# A nanobody on a bacterial TIR domain: reading the interface edit by edit

The target is a TIR domain-containing protein from an unclassified member of the Acidobacteriota, and the sequence shown may be one domain of a longer protein. TIR domains are widespread signalling modules, found in bacteria as well as in animals and plants.

Target sequence: MSYKAFVSSTVKDIDLARDLAQRLEGAGIKVNAVDKAAASGEVISTKIKRALTEADEVFVILTQESLDNSNLMFEIGAASSLRKRITPIVVGLEPGELPSIIRNLKYVRYPDVGKYIEGLERQAKAA

The site combines a helix running from Asp15 to Arg23, the nearby loop residues Lys12 and Asp13, a loop at Thr63 to Glu65, the strand residues Val90 and Val91 with Gly92 and Leu93 after them, Glu97, and a stretch from Arg109 to Asp112. It is rich in charge, with small nonpolar patches at Leu16, Val91, Tyr110 and Pro111.

The binder is a nanobody, a single antibody domain that meets its target mainly through three loops, CDR1 to CDR3. Numbering is sequential along each chain, not an antibody scheme. All structures and binding effects described here are predictions; nothing has been measured.

Starting binder: QVQLVESGGGLVQPGRSLRLSCAASGYTISDKTMAWYRQAPGKQRELVASILRGGRTSYADSVKGRFTISRDNGKNTVYLQMNSLKPEDTAVYYCNVIGKGYWGQGTQVTVSS

Predicted structure:
Amino acid sequence: MSYKAFVSSTVKDIDLARDLAQRLEGAGIKVNAVDKAAASGEVISTKIKRALTEADEVFVILTQESLDNSNLMFEIGAASSLRKRITPIVVGLEPGELPSIIRNLKYVRYPDVGKYIEGLERQAKAA
Amino acid sequence: QVQLVESGGGLVQPGRSLRLSCAASGYTISDKTMAWYRQAPGKQRELVASILRGGRTSYADSVKGRFTISRDNGKNTVYLQMNSLKPEDTAVYYCNVIGKGYWGQGTQVTVSS
Repeated sequence: MSYKAFVSSTVKDIDLARDLAQRLEGAGIKVNAVDKAAASGEVISTKIKRALTEADEVFVILTQESLDNSNLMFEIGAASSLRKRITPIVVGLEPGELPSIIRNLKYVRYPDVGKYIEGLERQAKAA
Repeated sequence: QVQLVESGGGLVQPGRSLRLSCAASGYTISDKTMAWYRQAPGKQRELVASILRGGRTSYADSVKGRFTISRDNGKNTVYLQMNSLKPEDTAVYYCNVIGKGYWGQGTQVTVSS
């Protein structure tokens, strides 16, 4: 299995990010990093930058508490500039609450993530 | 030792209601994301509802507007109020602590005329 995922969340949402990572690994998708978006002013490590660069898909956990996190939004922008497949995982949010950068992406509601991962698993096996 | 115990399942007619409970022991759930999953015969387990640490909730489209997840921190218990039940809601219902791998034994809900 060569498909690689990067999972991004705020510190407060790390349990959701871990759950997603475990489900991805259970489907044979390598999670090469689970990143807690840095507080303002923190330096993003070389290891995290490399994990993002090597990822085939970037998952971003979005909750009400993460919408104002500028470092998380910066990671989304960085992934976009690297032409990465970005899949926001929306938890407890209505479409009207999503920032414009997210509305332009093909996001997945948390209850549907299982079906999304099943689709990735099938694609990985066909490759 | 962490235990999650689901209760409140049963056999009911379509259109009726049930309230499921998930009592936790050995683990405090007040600041956790809790979820209800269900598994119908021959199908994969699916996420039905979740309640985030901040109190926001999320629902599968198939149950939105009919089911309500809630939490009573004083009783260390999560609930699932299931209204307007349909035969397709028939499943074993499980509660889960998201990100921790703690699962209950499940409680059977059967909706049949």

In the starting model, CDR2 spans the middle of the site and CDR3 lies along the Asp15 helix. Each candidate below is compared with the parent, meaning the best design so far.

## The end of CDR2, near Arg109

The first candidate carries p.Tyr59Asp, near the end of CDR2. It is predicted to improve binding, and becomes the parent. In the starting model, the backbone of the binder's Tyr59 hydrogen-bonds to the target's Arg109, and Asp59 keeps that same bond. The listed contacts therefore don't explain the gain. A plausible reason is charge: an acidic side chain suits the neighborhood of a basic arginine, even though no salt bridge between the two is modelled here.

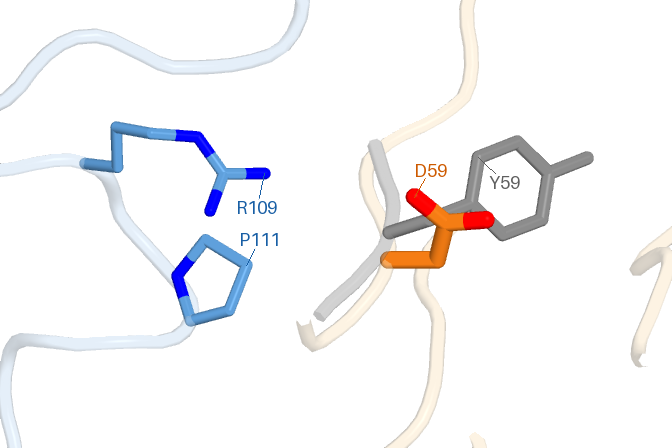
Close-up of p.Tyr59Asp, with the old side chain in gray, the new one in orange, and the target's Arg109 and Pro111 in blue. The close-ups each come from a single predicted structure, whose polar contacts are dashed; only those that persist from model to model count as bonds in the text.

## The tip of CDR2, over the Lys12 and Glu65 loops

The next candidate is p.Gly54Asn, at the tip of CDR2. The calculation places it about level with the parent, so the parent stays as it was. Gly54 has no lasting contact with the target. Asn54 reaches the target's Gln64 and Glu65, but only lightly. The added side chain is polar, as its new neighbors are, yet so slight a contact would be expected to change little.

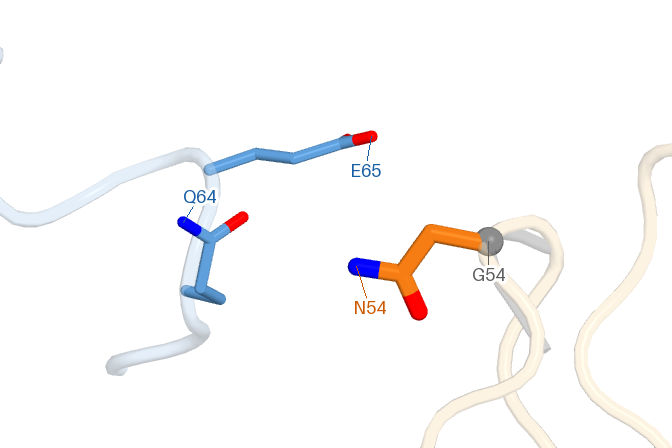
Close-up of p.Gly54Asn with the target's Gln64 and Glu65.

The following candidate combines p.Arg53Tyr/p.Gly54Asn/p.Lys100Arg, two edits in CDR2 and one in CDR3. It ranks higher than the parent and replaces it. Before the change, the binder's Arg53 forms salt bridges with the target's Asp13 and Glu65, lies against Lys12 and hydrogen-bonds to that residue's backbone. Tyr53 gives up the salt bridges, but rests against Lys12 and Glu65 and hydrogen-bonds to Asp13 and Thr63. Asn54 again makes only light contact with Gln64 and Glu65. In CDR3, Arg100 preserves the salt bridge that Lys100 made with Asp15 and adds contact along that residue, while still sitting close to the like-charged Arg18. Tyrosine may suit this mixed surface because it offers both an aromatic ring and a polar hydroxyl. The gain belongs to the set, however: Asn54 alone made no difference, and the other two edits are not separated.

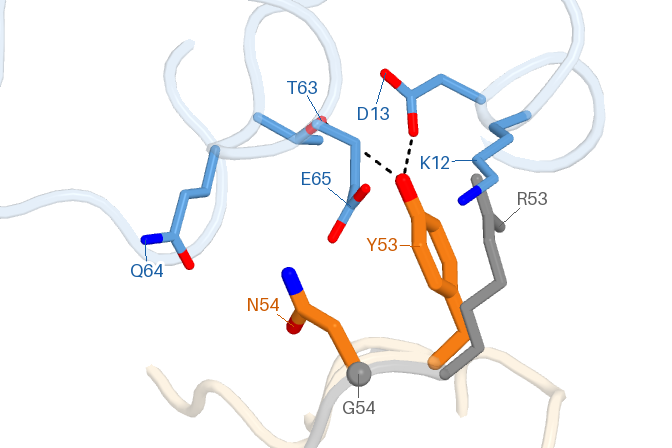
Close-up of p.Arg53Tyr/p.Gly54Asn with the target's Lys12, Asp13, Thr63, Gln64 and Glu65.

## CDR2 and CDR3 together, from Glu97 to the Asp15 helix

Next comes p.Tyr53Arg/p.Arg56Asn/p.Ile98Thr, which is predicted to impair binding; the parent is retained. In the parent, the binder's Arg56 is a hub: it hydrogen-bonds to the target's Gln64 and to the backbone of Gly92, lies against both, and forms a salt bridge with Glu97. Asn56 only grazes Gln64 and Gly92. Arg53 keeps a single hydrogen bond, to the backbone of Lys12, while Thr98 still rests against Leu16 and Asp19 as Ile98 did. Elsewhere, Asn54 now lies against Glu65 and the backbone of Gly99 bonds to Gln22, but Ser58 leaves Pro111 and Arg100 loses Asp15. One likely factor is that asparagine, being uncharged, cannot replace arginine's salt bridge with Glu97, though the three edits can't be told apart.

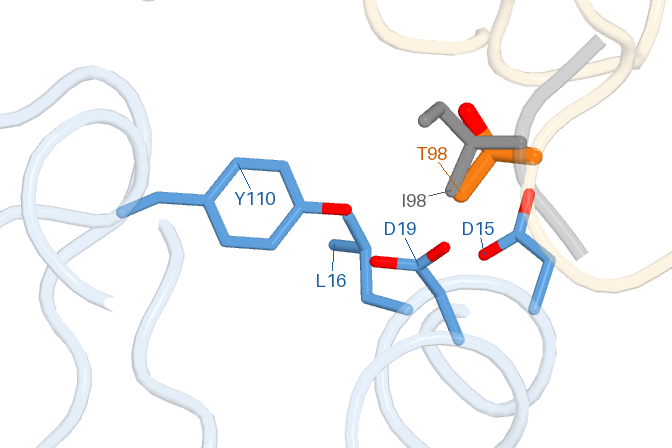
Close-up of p.Ile98Thr with the target's Asp15, Leu16, Asp19 and Tyr110.

The candidate p.Leu52Ile/p.Ile98Gln/p.Arg100Ser is strongly disfavored by the calculation, and the parent stands. In the parent, Leu52 touches the target's Leu16, Thr63 and Val91, Ile98 lies against Leu16 and Asp19, and Arg100 pairs with Asp15. With the edits, the model yields no binding pose that can be trusted, so the new contacts can't be read. Serine has no charge with which to keep the Asp15 salt bridge, which may contribute, but the blame can't be divided among the three.

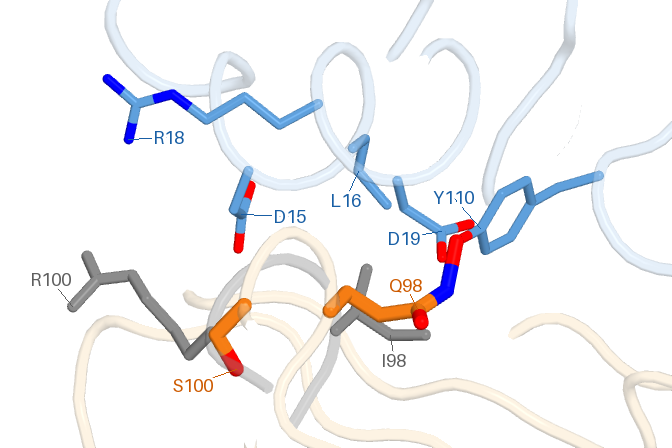
Close-up of p.Ile98Gln/p.Arg100Ser with the target's Asp15, Leu16, Arg18, Asp19 and Tyr110.

The single edit p.Ile98Tyr, in CDR3, is predicted to diminish binding severely, so the parent is unchanged. Ile98 sits against the target's Leu16 and Asp19. With Tyr98 the model no longer settles on a reliable pose. Here the effect can be assigned to one position. Tyrosine is larger and more polar than isoleucine, and may not fit the space that isoleucine fills.

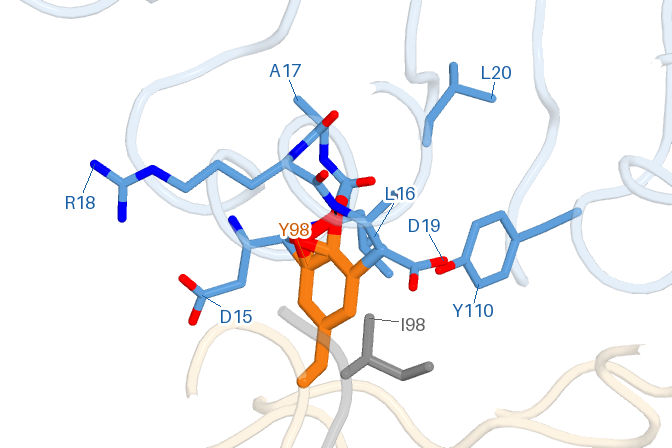
Close-up of p.Ile98Tyr with the target's Asp15, Leu16, Ala17, Arg18, Asp19, Leu20 and Tyr110.

In CDR2, p.Tyr53Arg/p.Asn54Met/p.Arg56Leu ranks far lower than the parent, which is kept. The edits replace Tyr53, with its contacts to the target's Lys12, Asp13, Thr63 and Glu65; Asn54, with its faint touch on Gln64 and Glu65; and Arg56, the hub between Gln64, Gly92 and Glu97. The resulting pose is too uncertain to interpret. Leucine can neither hydrogen-bond through its side chain nor pair with Glu97, a probable part of the loss, but no edit is isolated.

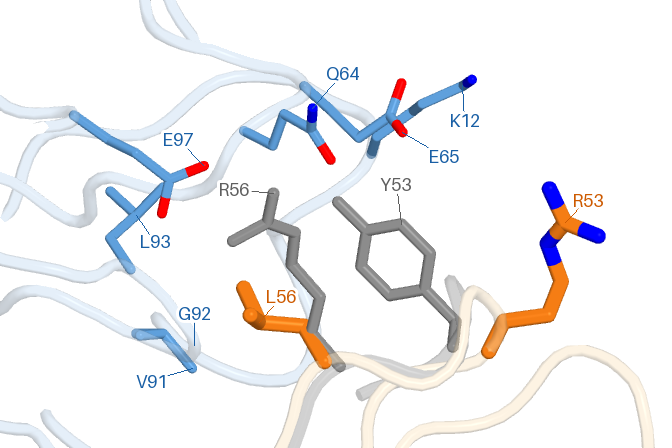
Close-up of p.Tyr53Arg/p.Arg56Leu, laid onto the earlier design's pose, with the target's Lys12, Gln64, Glu65, Val91, Gly92, Leu93 and Glu97.

The candidate p.Ser58Lys/p.Ile98Lys/p.Gly99Thr is predicted to impair binding greatly and is not carried forward. In the parent, the binder's Ser58 rests against the target's Pro111, Ile98 against Leu16 and Asp19, and Gly99 makes faint contact with Asp15, Arg18 and Asp19. No dependable pose emerges for the edited binder. Replacing a nonpolar isoleucine beside Leu16 with a charged lysine is a reasonable suspect, though this set alone can't confirm it.

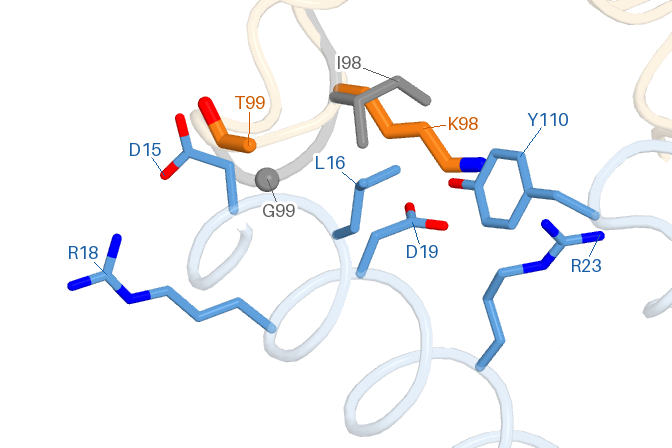
Close-up of p.Ile98Lys/p.Gly99Thr, laid onto the earlier design's pose, with the target's Asp15, Leu16, Arg18, Asp19, Arg23 and Tyr110.

With p.Tyr53Lys/p.Asp59Ser/p.Gly99Asp, the candidate ranks lower, and the parent remains. Lys53 trades the contacts of Tyr53 for a hydrogen bond to the backbone of the target's Lys12 and a salt bridge with Asp15. Ser59 keeps the backbone bond to Arg109, but not the acidic charge. Asp99 pairs with Arg18 while lying against Asp15 and Asp19. Thr33 and Ile98 also gain contact with Asp15, whereas Arg100 loses both its contact and its salt bridge there. The new acid at position 99 probably sits uneasily beside two target acids, but the edits' shares in the loss remain unknown.

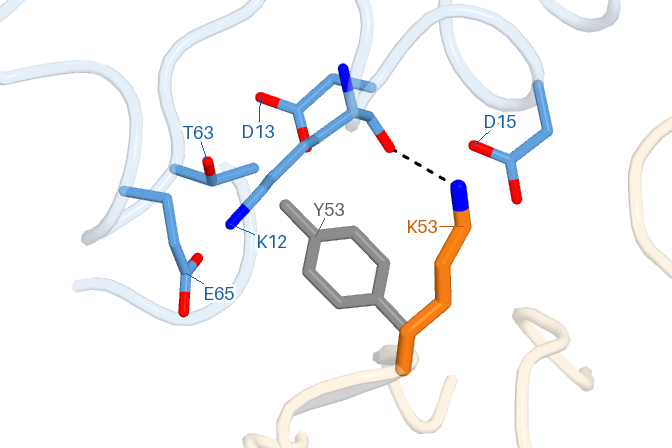
Close-up of p.Tyr53Lys with the target's Lys12, Asp13, Asp15, Thr63 and Glu65.

## CDR1 beside Leu16

The candidate p.Thr33Ile, in CDR1, brings no meaningful change in predicted binding, and the parent holds its place. Thr33 only skims the target's Leu16, while Ile33 settles against it. At the same time, the binder's Tyr53 loses its hydrogen bond to Thr63. The nonpolar gain and the polar loss may roughly cancel.

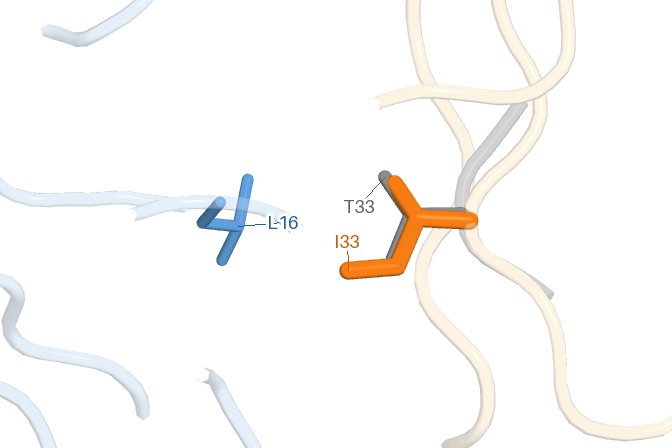
Close-up of p.Thr33Ile with the target's Leu16.

## CDR3 on the helix, with CDR2 alongside

On its own, p.Ile98Lys is heavily disfavored by the calculation, leaving the parent in place. The binder shifts to a different pose, in which Lys98 forms salt bridges with the target's Asp13 and Asp15, hydrogen-bonds to the backbone of Lys12 and lies against Leu16, with the like charge of Lys12 close by. These new contacts look generous, so they don't explain the poor result by themselves. The likelier cause is the loss of a nonpolar side chain that suited the parent's pose.

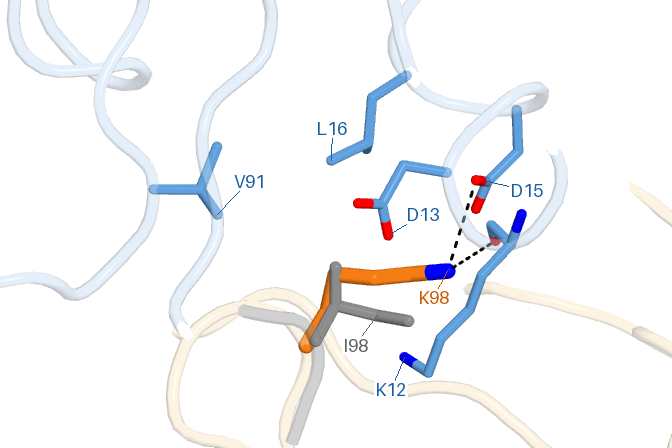
Close-up of p.Ile98Lys, with the old binder laid onto the new pose, and the target's Lys12, Asp13, Asp15, Leu16 and Val91.

The set p.Leu52Tyr/p.Arg56Lys/p.Arg100Ile is predicted to diminish binding by a wide margin; the parent stays. It alters Leu52 at the target's Leu16, Thr63 and Val91, Arg56 at Gln64, Gly92 and Glu97, and Arg100 at Asp15. Once more the model gives no pose firm enough to read. Lysine at 56 at least retains a positive charge, but isoleucine at 100 cannot form a salt bridge with Asp15. That may matter, although the set doesn't show how much.

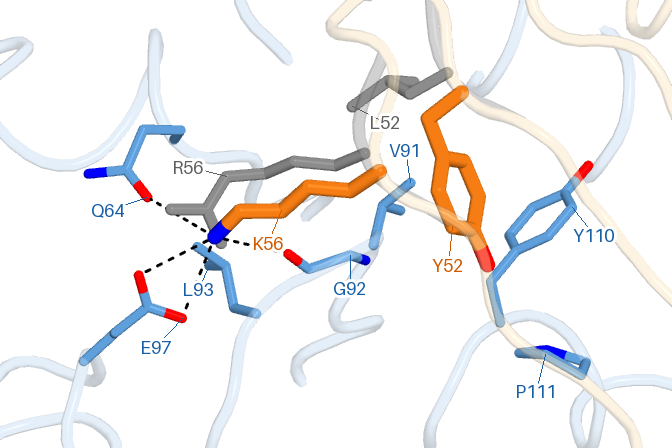
Close-up of p.Leu52Tyr/p.Arg56Lys with the target's Gln64, Val91, Gly92, Leu93, Glu97, Tyr110 and Pro111.

The candidate p.Tyr53Ser/p.Asn54Tyr/p.Arg100Asn ranks much lower, and the parent is kept. Tyr54 takes up hydrogen bonds to the target's Asp13 and Thr63 and rests against Glu65, much as Tyr53 did. Ser53 and Asn100, however, make no stable contact, so the salt bridge to Asp15 is gone. Uncharged asparagine cannot restore it, which may account for part of the drop; the edits are not separated.

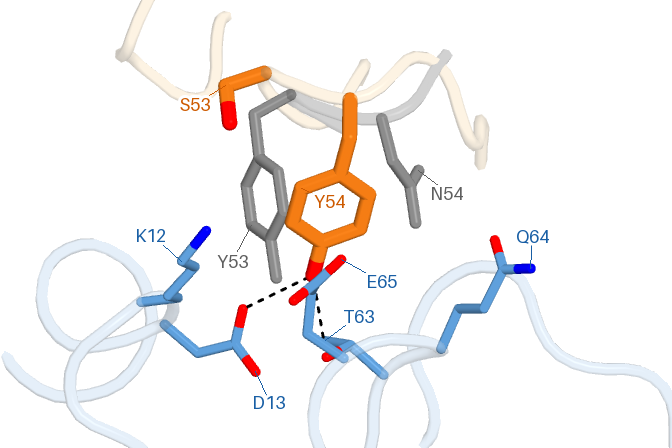
Close-up of p.Tyr53Ser/p.Asn54Tyr with the target's Lys12, Asp13, Thr63, Gln64 and Glu65.

## The middle of CDR2 and the Asp15 contact

The single edit p.Leu52Gln leaves predicted binding essentially level with the parent, which is retained. Leu52 touches the target's Leu16, Thr63 and Val91; Gln52 keeps only Val91. Around it, the binder's Ser50 comes to rest against Tyr110, Ser58 hydrogen-bonds to the backbone of Gly92, and Tyr53 exchanges its bonds to Asp13 and Thr63 for one to Glu65. These gains may offset the lost nonpolar contact.

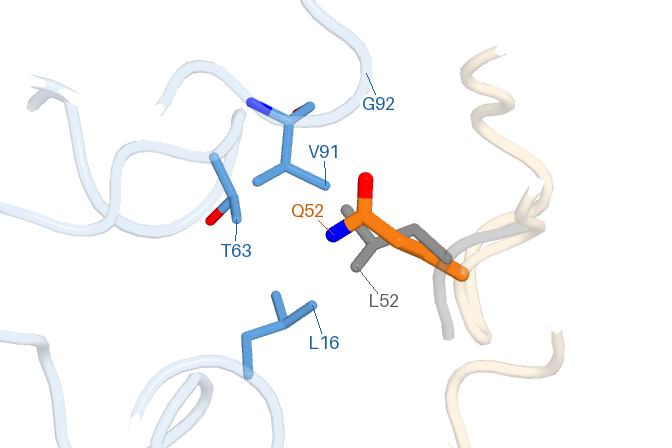
Close-up of p.Leu52Gln with the target's Leu16, Thr63, Val91 and Gly92.

In CDR3, p.Arg100His is also rated about equal to the parent, so nothing is carried forward. Arg100 pairs with the target's Asp15 while crowding the like-charged Arg18. His100 still lies against Asp15 and holds it by a hydrogen bond, and the backbone of Gly99 now bonds to Arg18. Keeping a polar link to Asp15 may be enough to preserve the prediction.

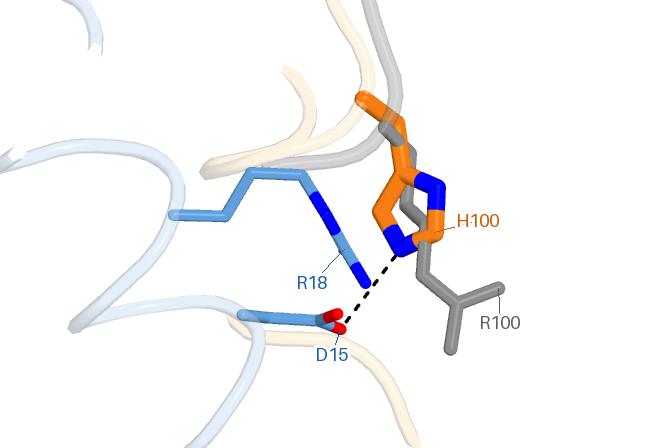
Close-up of p.Arg100His with the target's Asp15 and Arg18.

## CDR2 between Gly92 and Pro111

The candidate p.Ser58Asp is favored by the calculation and becomes the parent. Ser58 rests against the target's Pro111. Asp58 keeps that contact and adds a side-chain hydrogen bond to the backbone of Gly92, while the binder's Ser50 gains contact with Tyr110. The extra polar link is the likeliest source of the gain, and with a single edit the credit belongs to this position.

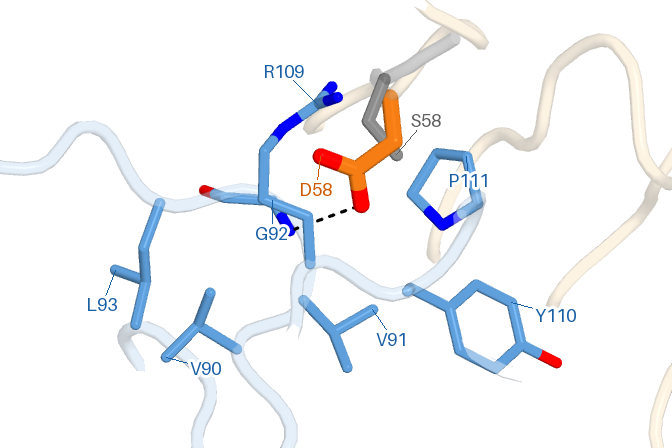
Close-up of p.Ser58Asp with the target's Val90, Val91, Gly92, Leu93, Arg109, Tyr110 and Pro111.

## Gly99, where CDR3 meets the helix

Measured against that new parent, p.Gly99Leu is predicted to impair binding, and the parent stands. Gly99 touches the target's Asp15, Arg18, Asp19 and Gln22 only faintly, whereas Leu99 lies firmly against the first three. Leu52 gains Leu16, and Asp59 forms a salt bridge with Arg109. In exchange, Ile98 loses Leu16 and Arg100 loses its contact along Asp15, though not its salt bridge. A bulky nonpolar side chain is probably a poor match for these charged residues.

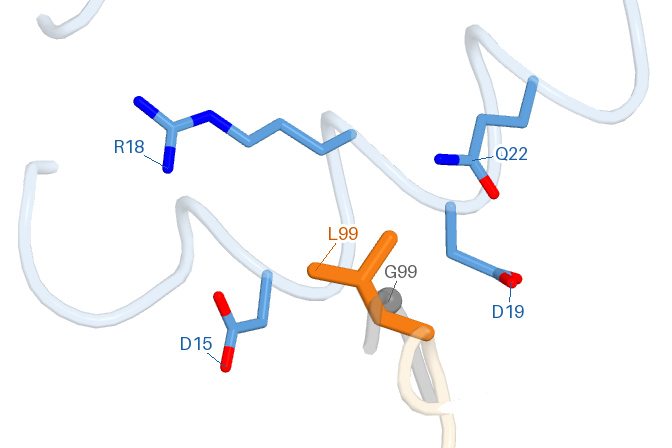
Close-up of p.Gly99Leu with the target's Asp15, Arg18, Asp19 and Gln22.

## The best design and what this site asks for

The best design is the parent carrying p.Arg53Tyr/p.Gly54Asn/p.Ser58Asp/p.Tyr59Asp/p.Lys100Arg, and it is predicted to bind far better than the starting binder.

Best design: QVQLVESGGGLVQPGRSLRLSCAASGYTISDKTMAWYRQAPGKQRELVASILYNGRTDDADSVKGRFTISRDNGKNTVYLQMNSLKPEDTAVYYCNVIGRGYWGQGTQVTVSS

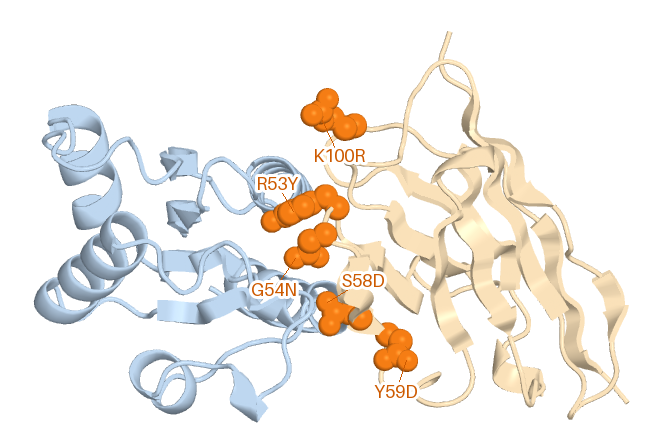
The whole final complex, with the target in pale blue, the binder in pale orange, and the side chains that differ from the start as orange spheres.

The predictions favor a binder that answers the target's charges while keeping a small nonpolar anchor. The clearest lesson is at position 98, where isoleucine rests against Leu16 and Asp19: tyrosine and lysine each cause a large predicted loss on their own, so bulky aromatic or charged side chains are best avoided there. Position 99 favors glycine over leucine; threonine and aspartate appeared only in losing sets.

Near Arg109 and Gly92, acidic side chains are favored. Aspartate at 59 and at 58 each improves the prediction alone, and the one at 58 has the clearer explanation in its contacts.

Position 100 wants a side chain that can hold Asp15. Arginine does so by charge and histidine appears to serve about as well, while serine, isoleucine and asparagine occur only in sets that fall far behind. Arg56 links Gln64, Gly92 and Glu97, and every set that replaces it loses, so keeping it is prudent, although no edit tests it alone. Tyrosine at 53 is favored on similar terms: it arrived in a winning set, and the sets that removed it lost.

Other positions look more forgiving. Asparagine at 54, isoleucine at 33 and glutamine at 52 each leave the prediction about where it was, so they offer room for variation more than a route to stronger predicted binding.